# Fitting a minibinder to a RimJ/RimL acetyltransferase

How does a small protein grip a surface where hydrocarbon side chains lie among charged and polar ones? It has to cover the greasy parts without crowding them or leaving polar groups stranded. The target here is a RimJ/RimL family protein N-acetyltransferase from Plantactinospora, and the binder has 78 residues. All structures and outcomes below are computational estimates, and none has been measured.

Target sequence: MNDLGFAARDTANLHLRRPTSDDLDAVLAIETDPSTNRYRPGGPPAAAVVIDELRAWDQMWREHGIGYWLAEHAGSEVGIGGIRPAVIDSRSCWNLYYRFAPQAWGKGYATELAREALAVAERLSPRLPVAARARGYNAASLRVARKAGLVERPELGHGDVVVLTNWW

Starting binder: MKTFEELQAMSLEELKELKDEVIEEHLKRVAESKSPPDPDFFAYFLTVTAVFEVKNGGYFTDRGLTPPYDPDRSSDAD

Folding the sequences together gives this model.
């Protein structure tokens, strides 16, 4: 068993847990919501893509003991986010992700999750920076990243994409 | 341990074999100590995984973006 102690965590307002195949309906609802995909040029992903992603997230948890969490508030699934390995500009890093259902917006949950993910990254691998990437016109995502302590790195941006990291 | 450049130069098949070896070593260390391996090993393990994912197309389909992260999927609820 690959148990590093991160598969279930409580924060001030959220229960964060490893998603399983039983969570498919909740994951689909969050990942394909038109409002949460507003800035995605191709629109929401197809259901088949999300099913494949859920399988890949499960594999990452099995292999690494860390991955994206399903976030719950008062027993309801409200978001997805966390960290995973990534490469940016030929450098290994953590990728920070967060996506919250519209009914959970305006409550600080994405920032709360992002801060927990950064704390976990520091405990697991202080050798790797944490990066978030968002289109520059996605002000809400940029604000979450900044509140979590990430700083914009203009040299890493391309086109409309802004990259923020805690260090580089 | 291989450098980032050496990992990038490896074939996908070679990276897969290396990834499997590093996963096996990671699982062994976790079973023995119930804590993460030392920071240098864990960073290497994550780097092998990340380079493999880029070369393999990732755990996700990344339509139109490289690396596989889709920035449009990072929504803010604040």

Each variant is made from, and compared with, the baseline, meaning the best design so far. Its substitutions carry forward only when it becomes the new baseline.

## Asparagine in place of Ser74

What does an amide do at this binder loop position? Predicted affinity holds steady. Serine rests against target Tyr98, while asparagine also reaches Tyr97 and hydrogen-bonds to the Arg133 backbone. Neighboring binder Arg73 loses its hydrogen bond to Tyr97, so gains and losses may cancel.

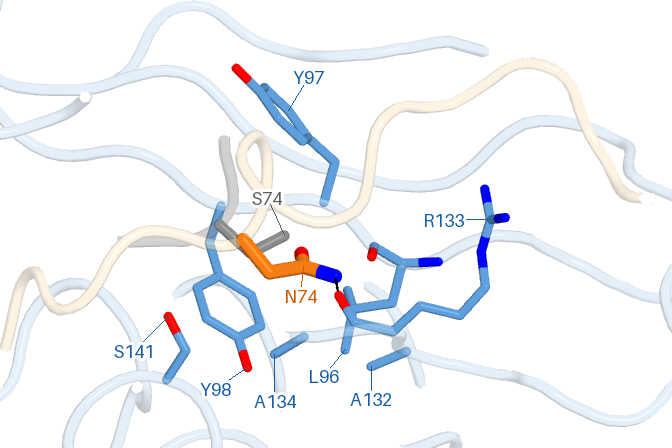
Asparagine in place of Ser74 near target Tyr97, Tyr98 and Arg133, with the old side chain gray, the new one orange and target residues blue. Each close-up shows one of several predicted models, with close polar atoms joined by dashes; the text counts only contacts that most of the models share.

## Tyrosine in place of Leu27

How does an aromatic ring fare here on the binder's second helix? The variant scores level with the baseline. Tyrosine keeps leucine's contact with target Asn2, adds Glu63 and hydrogen-bonds to the Arg62 backbone, yet the extra contacts bring no predicted benefit.

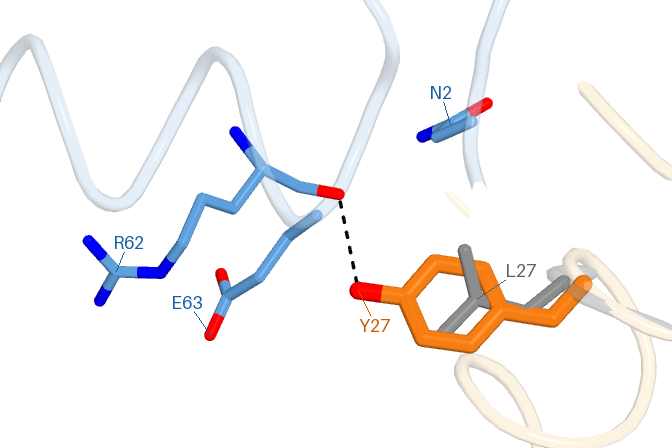
Tyrosine in place of Leu27, with target Asn2, Arg62 and Glu63.

## Glutamate in place of Leu46

What follows from putting an acid on the binder's third helix? Predicted affinity falls sharply, and the complex can no longer be modelled reliably. Leucine nestles against target Pro85, Trp94 and Leu128. A carboxylate there would probably give up its water with little compensation.

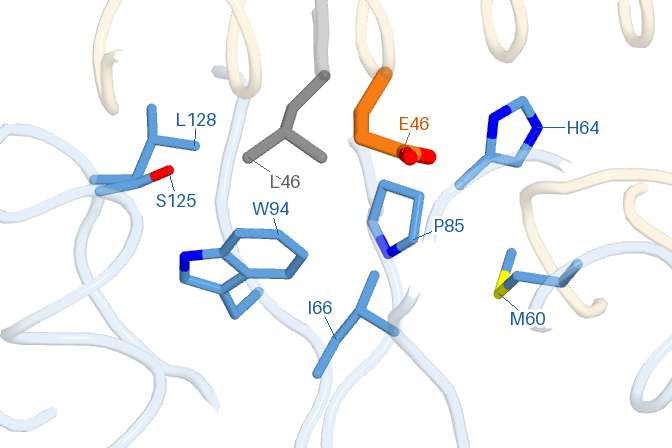
Glutamate in place of Leu46, with target Pro85, Trp94 and Leu128.

## Histidine, leucine and tyrosine in place of Phe45, Arg73 and Asp76

What comes of altering the third helix and the binder's long tail together? The variant outperforms the baseline in silico and replaces it.

The binder shifts on the target. Where Phe45 lay against target Glu63 and His64, histidine hydrogen-bonds to His64. Arg73 had a salt bridge to target Glu31 but sat near the positive Arg99, whereas leucine contacts Arg133 and Ala134. Tyrosine at 76 trades target Val144 for Arg99 and Trp105. Better polar pairing, less repulsion and aromatic packing could each help, but none can be credited alone.

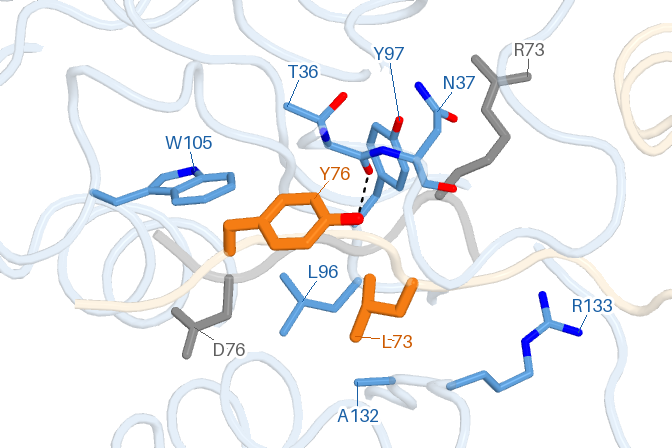
Leucine and tyrosine in place of Arg73 and Asp76 near target Tyr97, Trp105 and Arg133, with the old binder laid onto the new pose.

## Methionine in place of Tyr59

What happens when this loop ring becomes a flexible chain? Predicted affinity is essentially unchanged. Tyrosine leans on target Ala56 and Met60, while methionine only grazes Val49, Asp52 and Glu53. The ring's packing seems dispensable.

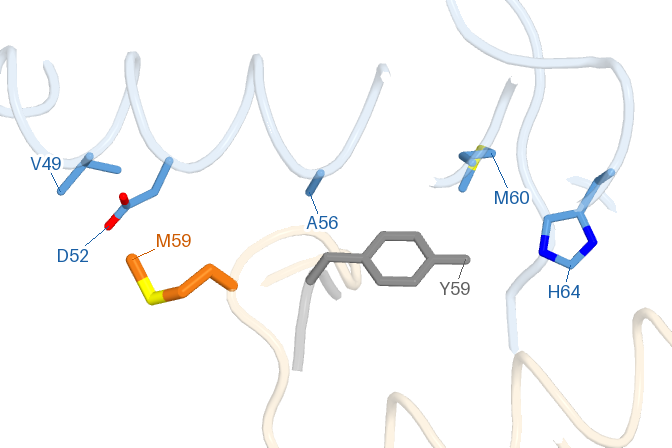
Methionine in place of Tyr59, with target Val49, Asp52, Ala56 and Met60.

## Aspartate, tyrosine and valine in place of Thr47, Arg63 and Tyr69

How do one helix substitution and two loop substitutions combine? They bring a predicted loss and are dropped. Aspartate keeps threonine's hydrogen bond to target Ser92 but not its packing. Tyrosine at 63 touches target Arg133, giving up arginine's salt bridges to Glu31 and Glu53. Position 69 makes little contact either way. The lost packing and charge pairing are plausible causes, though neither is isolated.

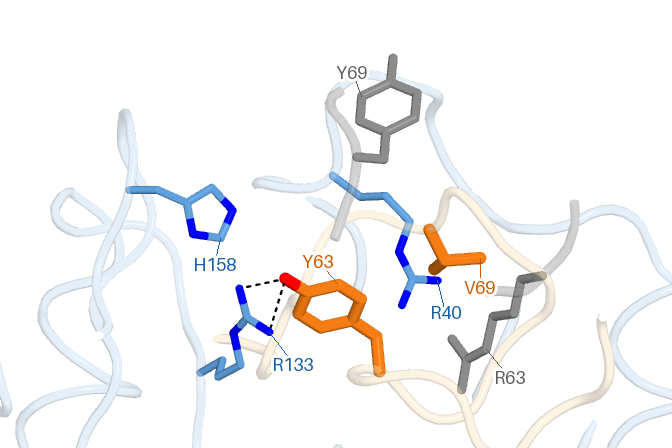
Tyrosine and valine in place of Arg63 and Tyr69 near target Arg40, Arg133 and His158, with the old binder laid onto the new pose.

## Alanine in place of Val30

What does trimming this second-helix side chain do? The two designs perform alike in silico. Valine presses on target Leu4, while alanine merely brushes Leu4 and Asn2, suggesting that this contact is peripheral. The salt bridge from binder Lys19 to target Glu63 also disappears without evident cost.

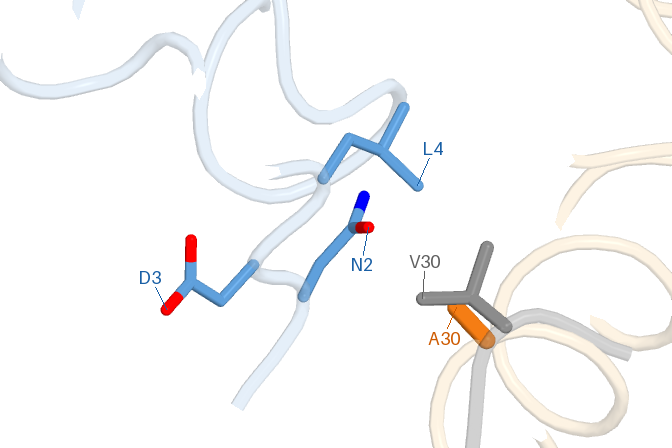
Alanine in place of Val30, with target Asn2, Asp3 and Leu4.

## Phenylalanine in place of Leu73

How does a larger hydrophobic group suit the tail? There is no clear predicted gain or loss. Leucine's contacts with target Arg133 and Ala134 vanish, and the ring finds no consistent partner. A new backbone hydrogen bond from binder Gly64 to Arg133 may compensate, or position 73 may simply contribute little packing.

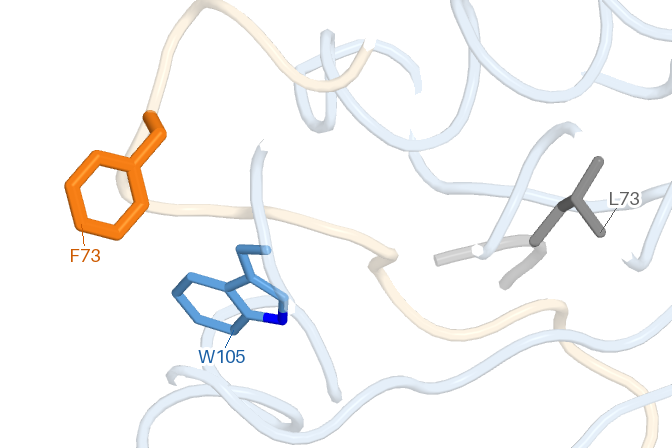
Phenylalanine in place of Leu73 near target Trp105, with the old binder laid onto the new pose.

## Leucine in place of Ala50

What does added bulk do on the third helix? It is predicted to destabilize the complex, so alanine stays. Alanine fits against target Pro85 and Ala86, and leucine extends to Val87 and Ser92 as well. However, binder Leu46 loses target Leu128, and binder Thr47 stops packing against Ser92. The larger side chain probably props the helix away from the surface.

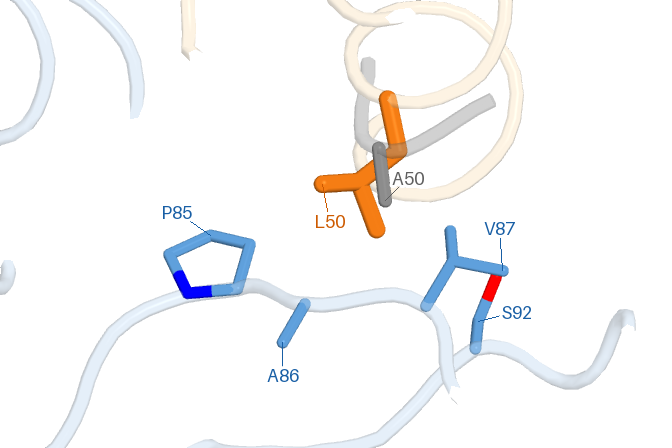
Leucine in place of Ala50, with target Pro85, Ala86, Val87 and Ser92.

## Tyrosine, lysine and glutamine in place of Ala43, Arg63 and Leu65

How does a ring on the third helix fare alongside two loop changes? The variant scores far below the baseline, with no dependable binding arrangement. In the baseline, Ala43 tucks against target Arg127 and Leu128, Arg63 pairs with Glu31 and Glu53, and Leu65 has no regular partner. Crowding at 43 is a reasonable suspicion, since lysine preserves the charge at 63, but the substitutions are not separated.

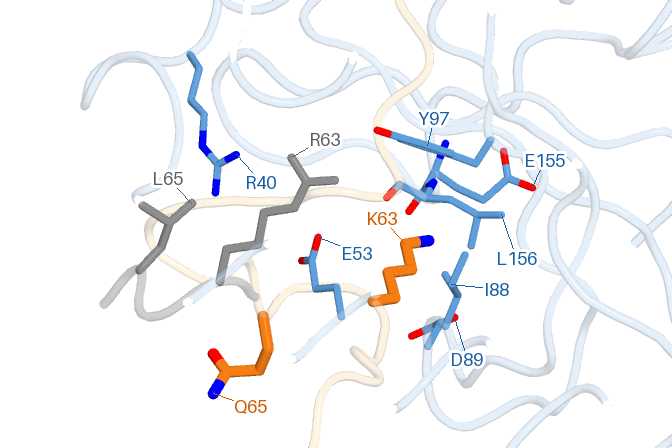
Lysine and glutamine in place of Arg63 and Leu65 near target Arg40, Glu53 and Tyr97, with the variant laid onto the earlier design's pose.

## Isoleucine in place of Tyr69

What does a branched aliphatic residue do in this part of the tail? Predicted affinity stays about the same, although the binder repositions. Neither side chain holds a lasting contact with the target, which may explain the indifference.

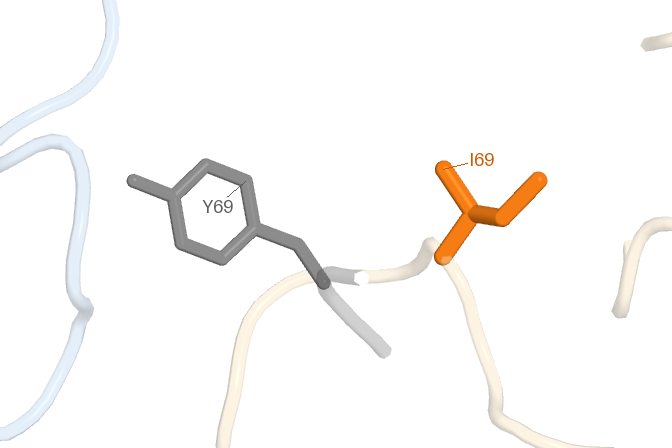
Isoleucine in place of Tyr69, with the old binder laid onto the new pose and no target residue close enough to draw.

## Isoleucine in place of Leu46

What comes of moving one methyl group on the third helix? Predicted affinity rises, and this variant becomes the baseline. Both isomers touch target His64, Pro85, Trp94 and Leu128, so those contacts alone do not explain the gain.

Nearby, binder His45 adds a hydrogen bond to the target's Glu63 backbone and binder Thr49 meets Pro85, while binder Ile23 and His26 let go of His64. Isoleucine may seat the helix better while keeping the hydrophobic character that glutamate lacks.

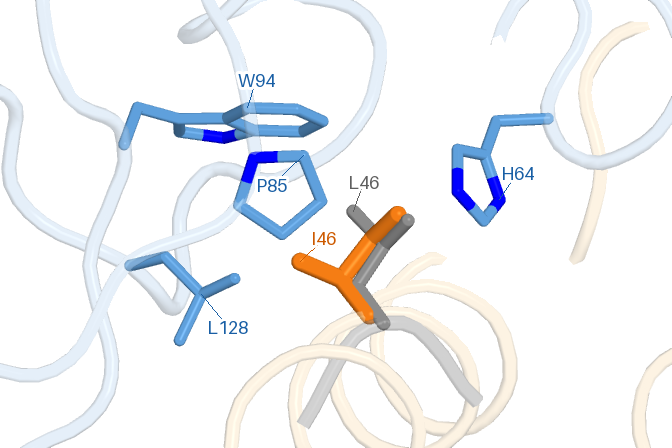
Isoleucine in place of Leu46, with target His64, Pro85, Trp94 and Leu128.

## Tyrosine in place of Leu27, with Ile46 present

How does this second-helix substitution behave on the current baseline? Again the variant scores about even. Tyrosine retains leucine's contact with target Asn2 and bonds to the Arg62 backbone. That bond may be too exposed to improve on bonding with water.

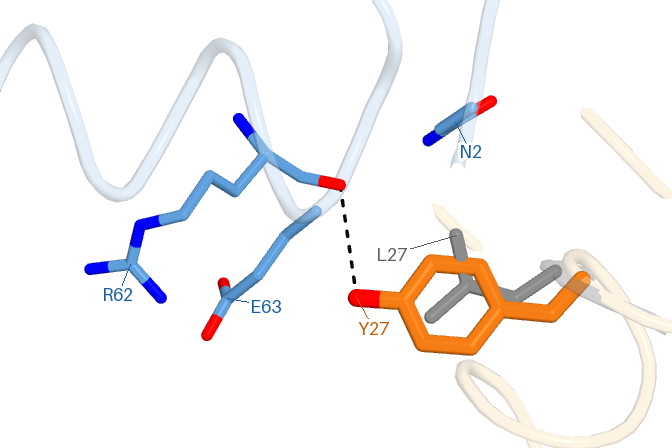
Tyrosine in place of Leu27 beside target Asn2, Arg62 and Glu63.

## Phenylalanine in place of His26

What happens when one ring replaces another on the second helix? The predicted loss is large, and the binder's placement becomes uncertain. Histidine hydrogen-bonds to target Asn2, which phenylalanine's ring cannot do. The missing bond, the greater bulk or both may be responsible.

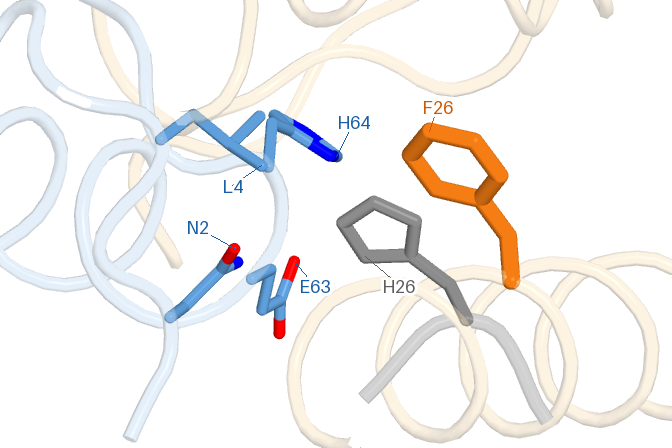
Phenylalanine in place of His26 near target Asn2, Leu4 and His64, with the variant laid onto the earlier design's pose.

## Tyrosine, glycine and asparagine in place of Leu27, Ser35 and Ser74

What do these three scattered substitutions achieve together? The variant matches the baseline in silico and is not kept. Tyrosine again bonds to the target's Arg62 backbone, and loop position 35 skims target Leu4 before and after. Where Ser74 made only glancing contacts, asparagine hydrogen-bonds to the backbones of target Leu96, Tyr98 and Arg133. Ordering a flexible tail may cost as much as these bonds return.

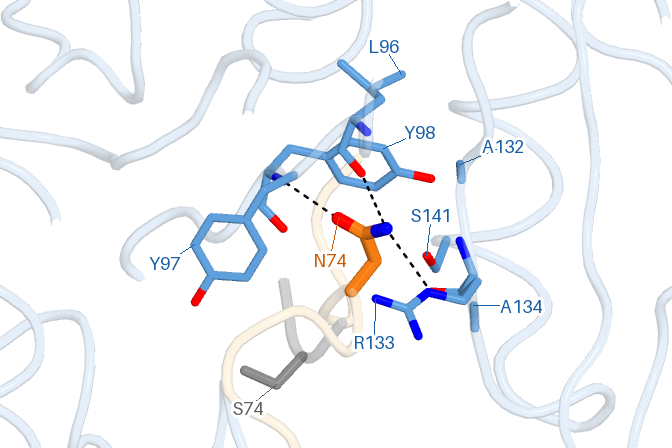
Asparagine in place of Ser74 near target Leu96, Tyr98 and Arg133, with the old binder laid onto the new pose.

## Phenylalanine, methionine and tyrosine in place of His26, Phe60 and Leu65

How does the ring swap at 26 fare with two loop substitutions? The variant greatly underperforms in silico, and no trustworthy complex emerges. In the baseline, His26 bonds to target Asn2, Phe60 rests on Arg84, and Leu65 lacks a steady partner. Phenylalanine at 26 causes a large predicted loss by itself, so little can be inferred about the other two.

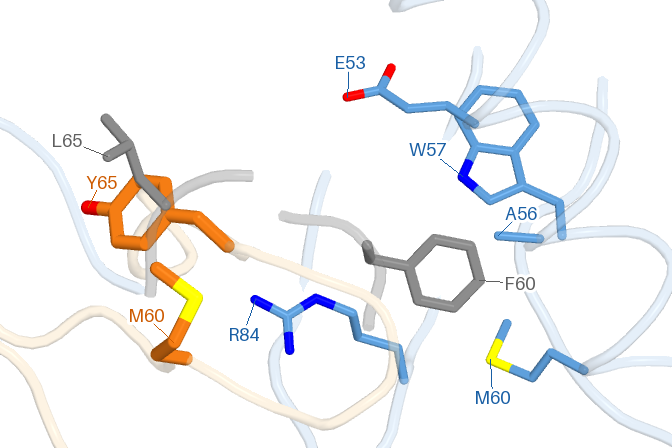
Methionine and tyrosine in place of Phe60 and Leu65 near target Trp57, Met60 and Arg84, with the variant laid onto the earlier design's pose.

## What this target asks of a binder

The best design carries histidine in place of Phe45, isoleucine in place of Leu46, leucine in place of Arg73 and tyrosine in place of Asp76. It scores far above the starting binder in silico, and its interface is modelled with confidence.

Final binder: MKTFEELQAMSLEELKELKDEVIEEHLKRVAESKSPPDPDFFAYHITVTAVFEVKNGGYFTDRGLTPPYDPDLSSYAD

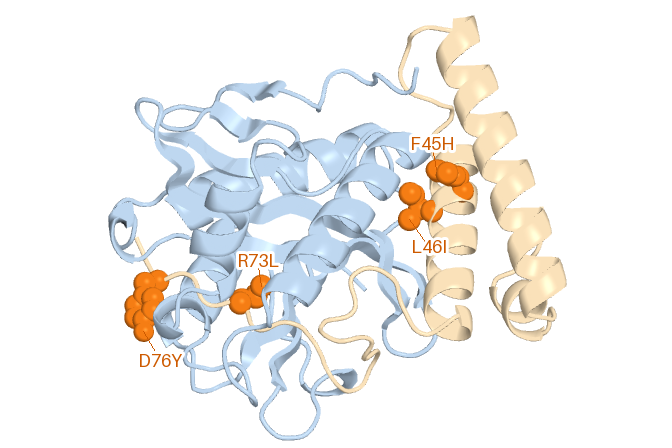
The final complex, with the target pale blue, the binder pale orange and side chains that differ from the start as orange spheres.

The predictions favor a closely seated third helix. Binder position 46 needs a hydrophobic side chain against target Pro85, Trp94 and Leu128, with isoleucine the best tried. Position 50 prefers alanine to leucine. Small Ala43, and Thr47 against target Ser92, look worth keeping, although both were changed only in combinations.

Beside that helix, the predictions favor histidine at binder position 26, bonded to target Asn2. His45, Leu73 and Tyr76 are supported as a set. Binder Phe4 on target Val87, Phe42 on Trp94, and salt bridges from Asp40 to target Arg127 and Asp78 to target Lys147 also contribute contacts but are untested.

Binder positions 27, 30, 59, 69 and 74 tolerate the replacements tried, and added hydrogen bonds at 27 and 74 bring no predicted gain. The clearest things to avoid are an acid at 46, extra bulk at 50 and phenylalanine at 26.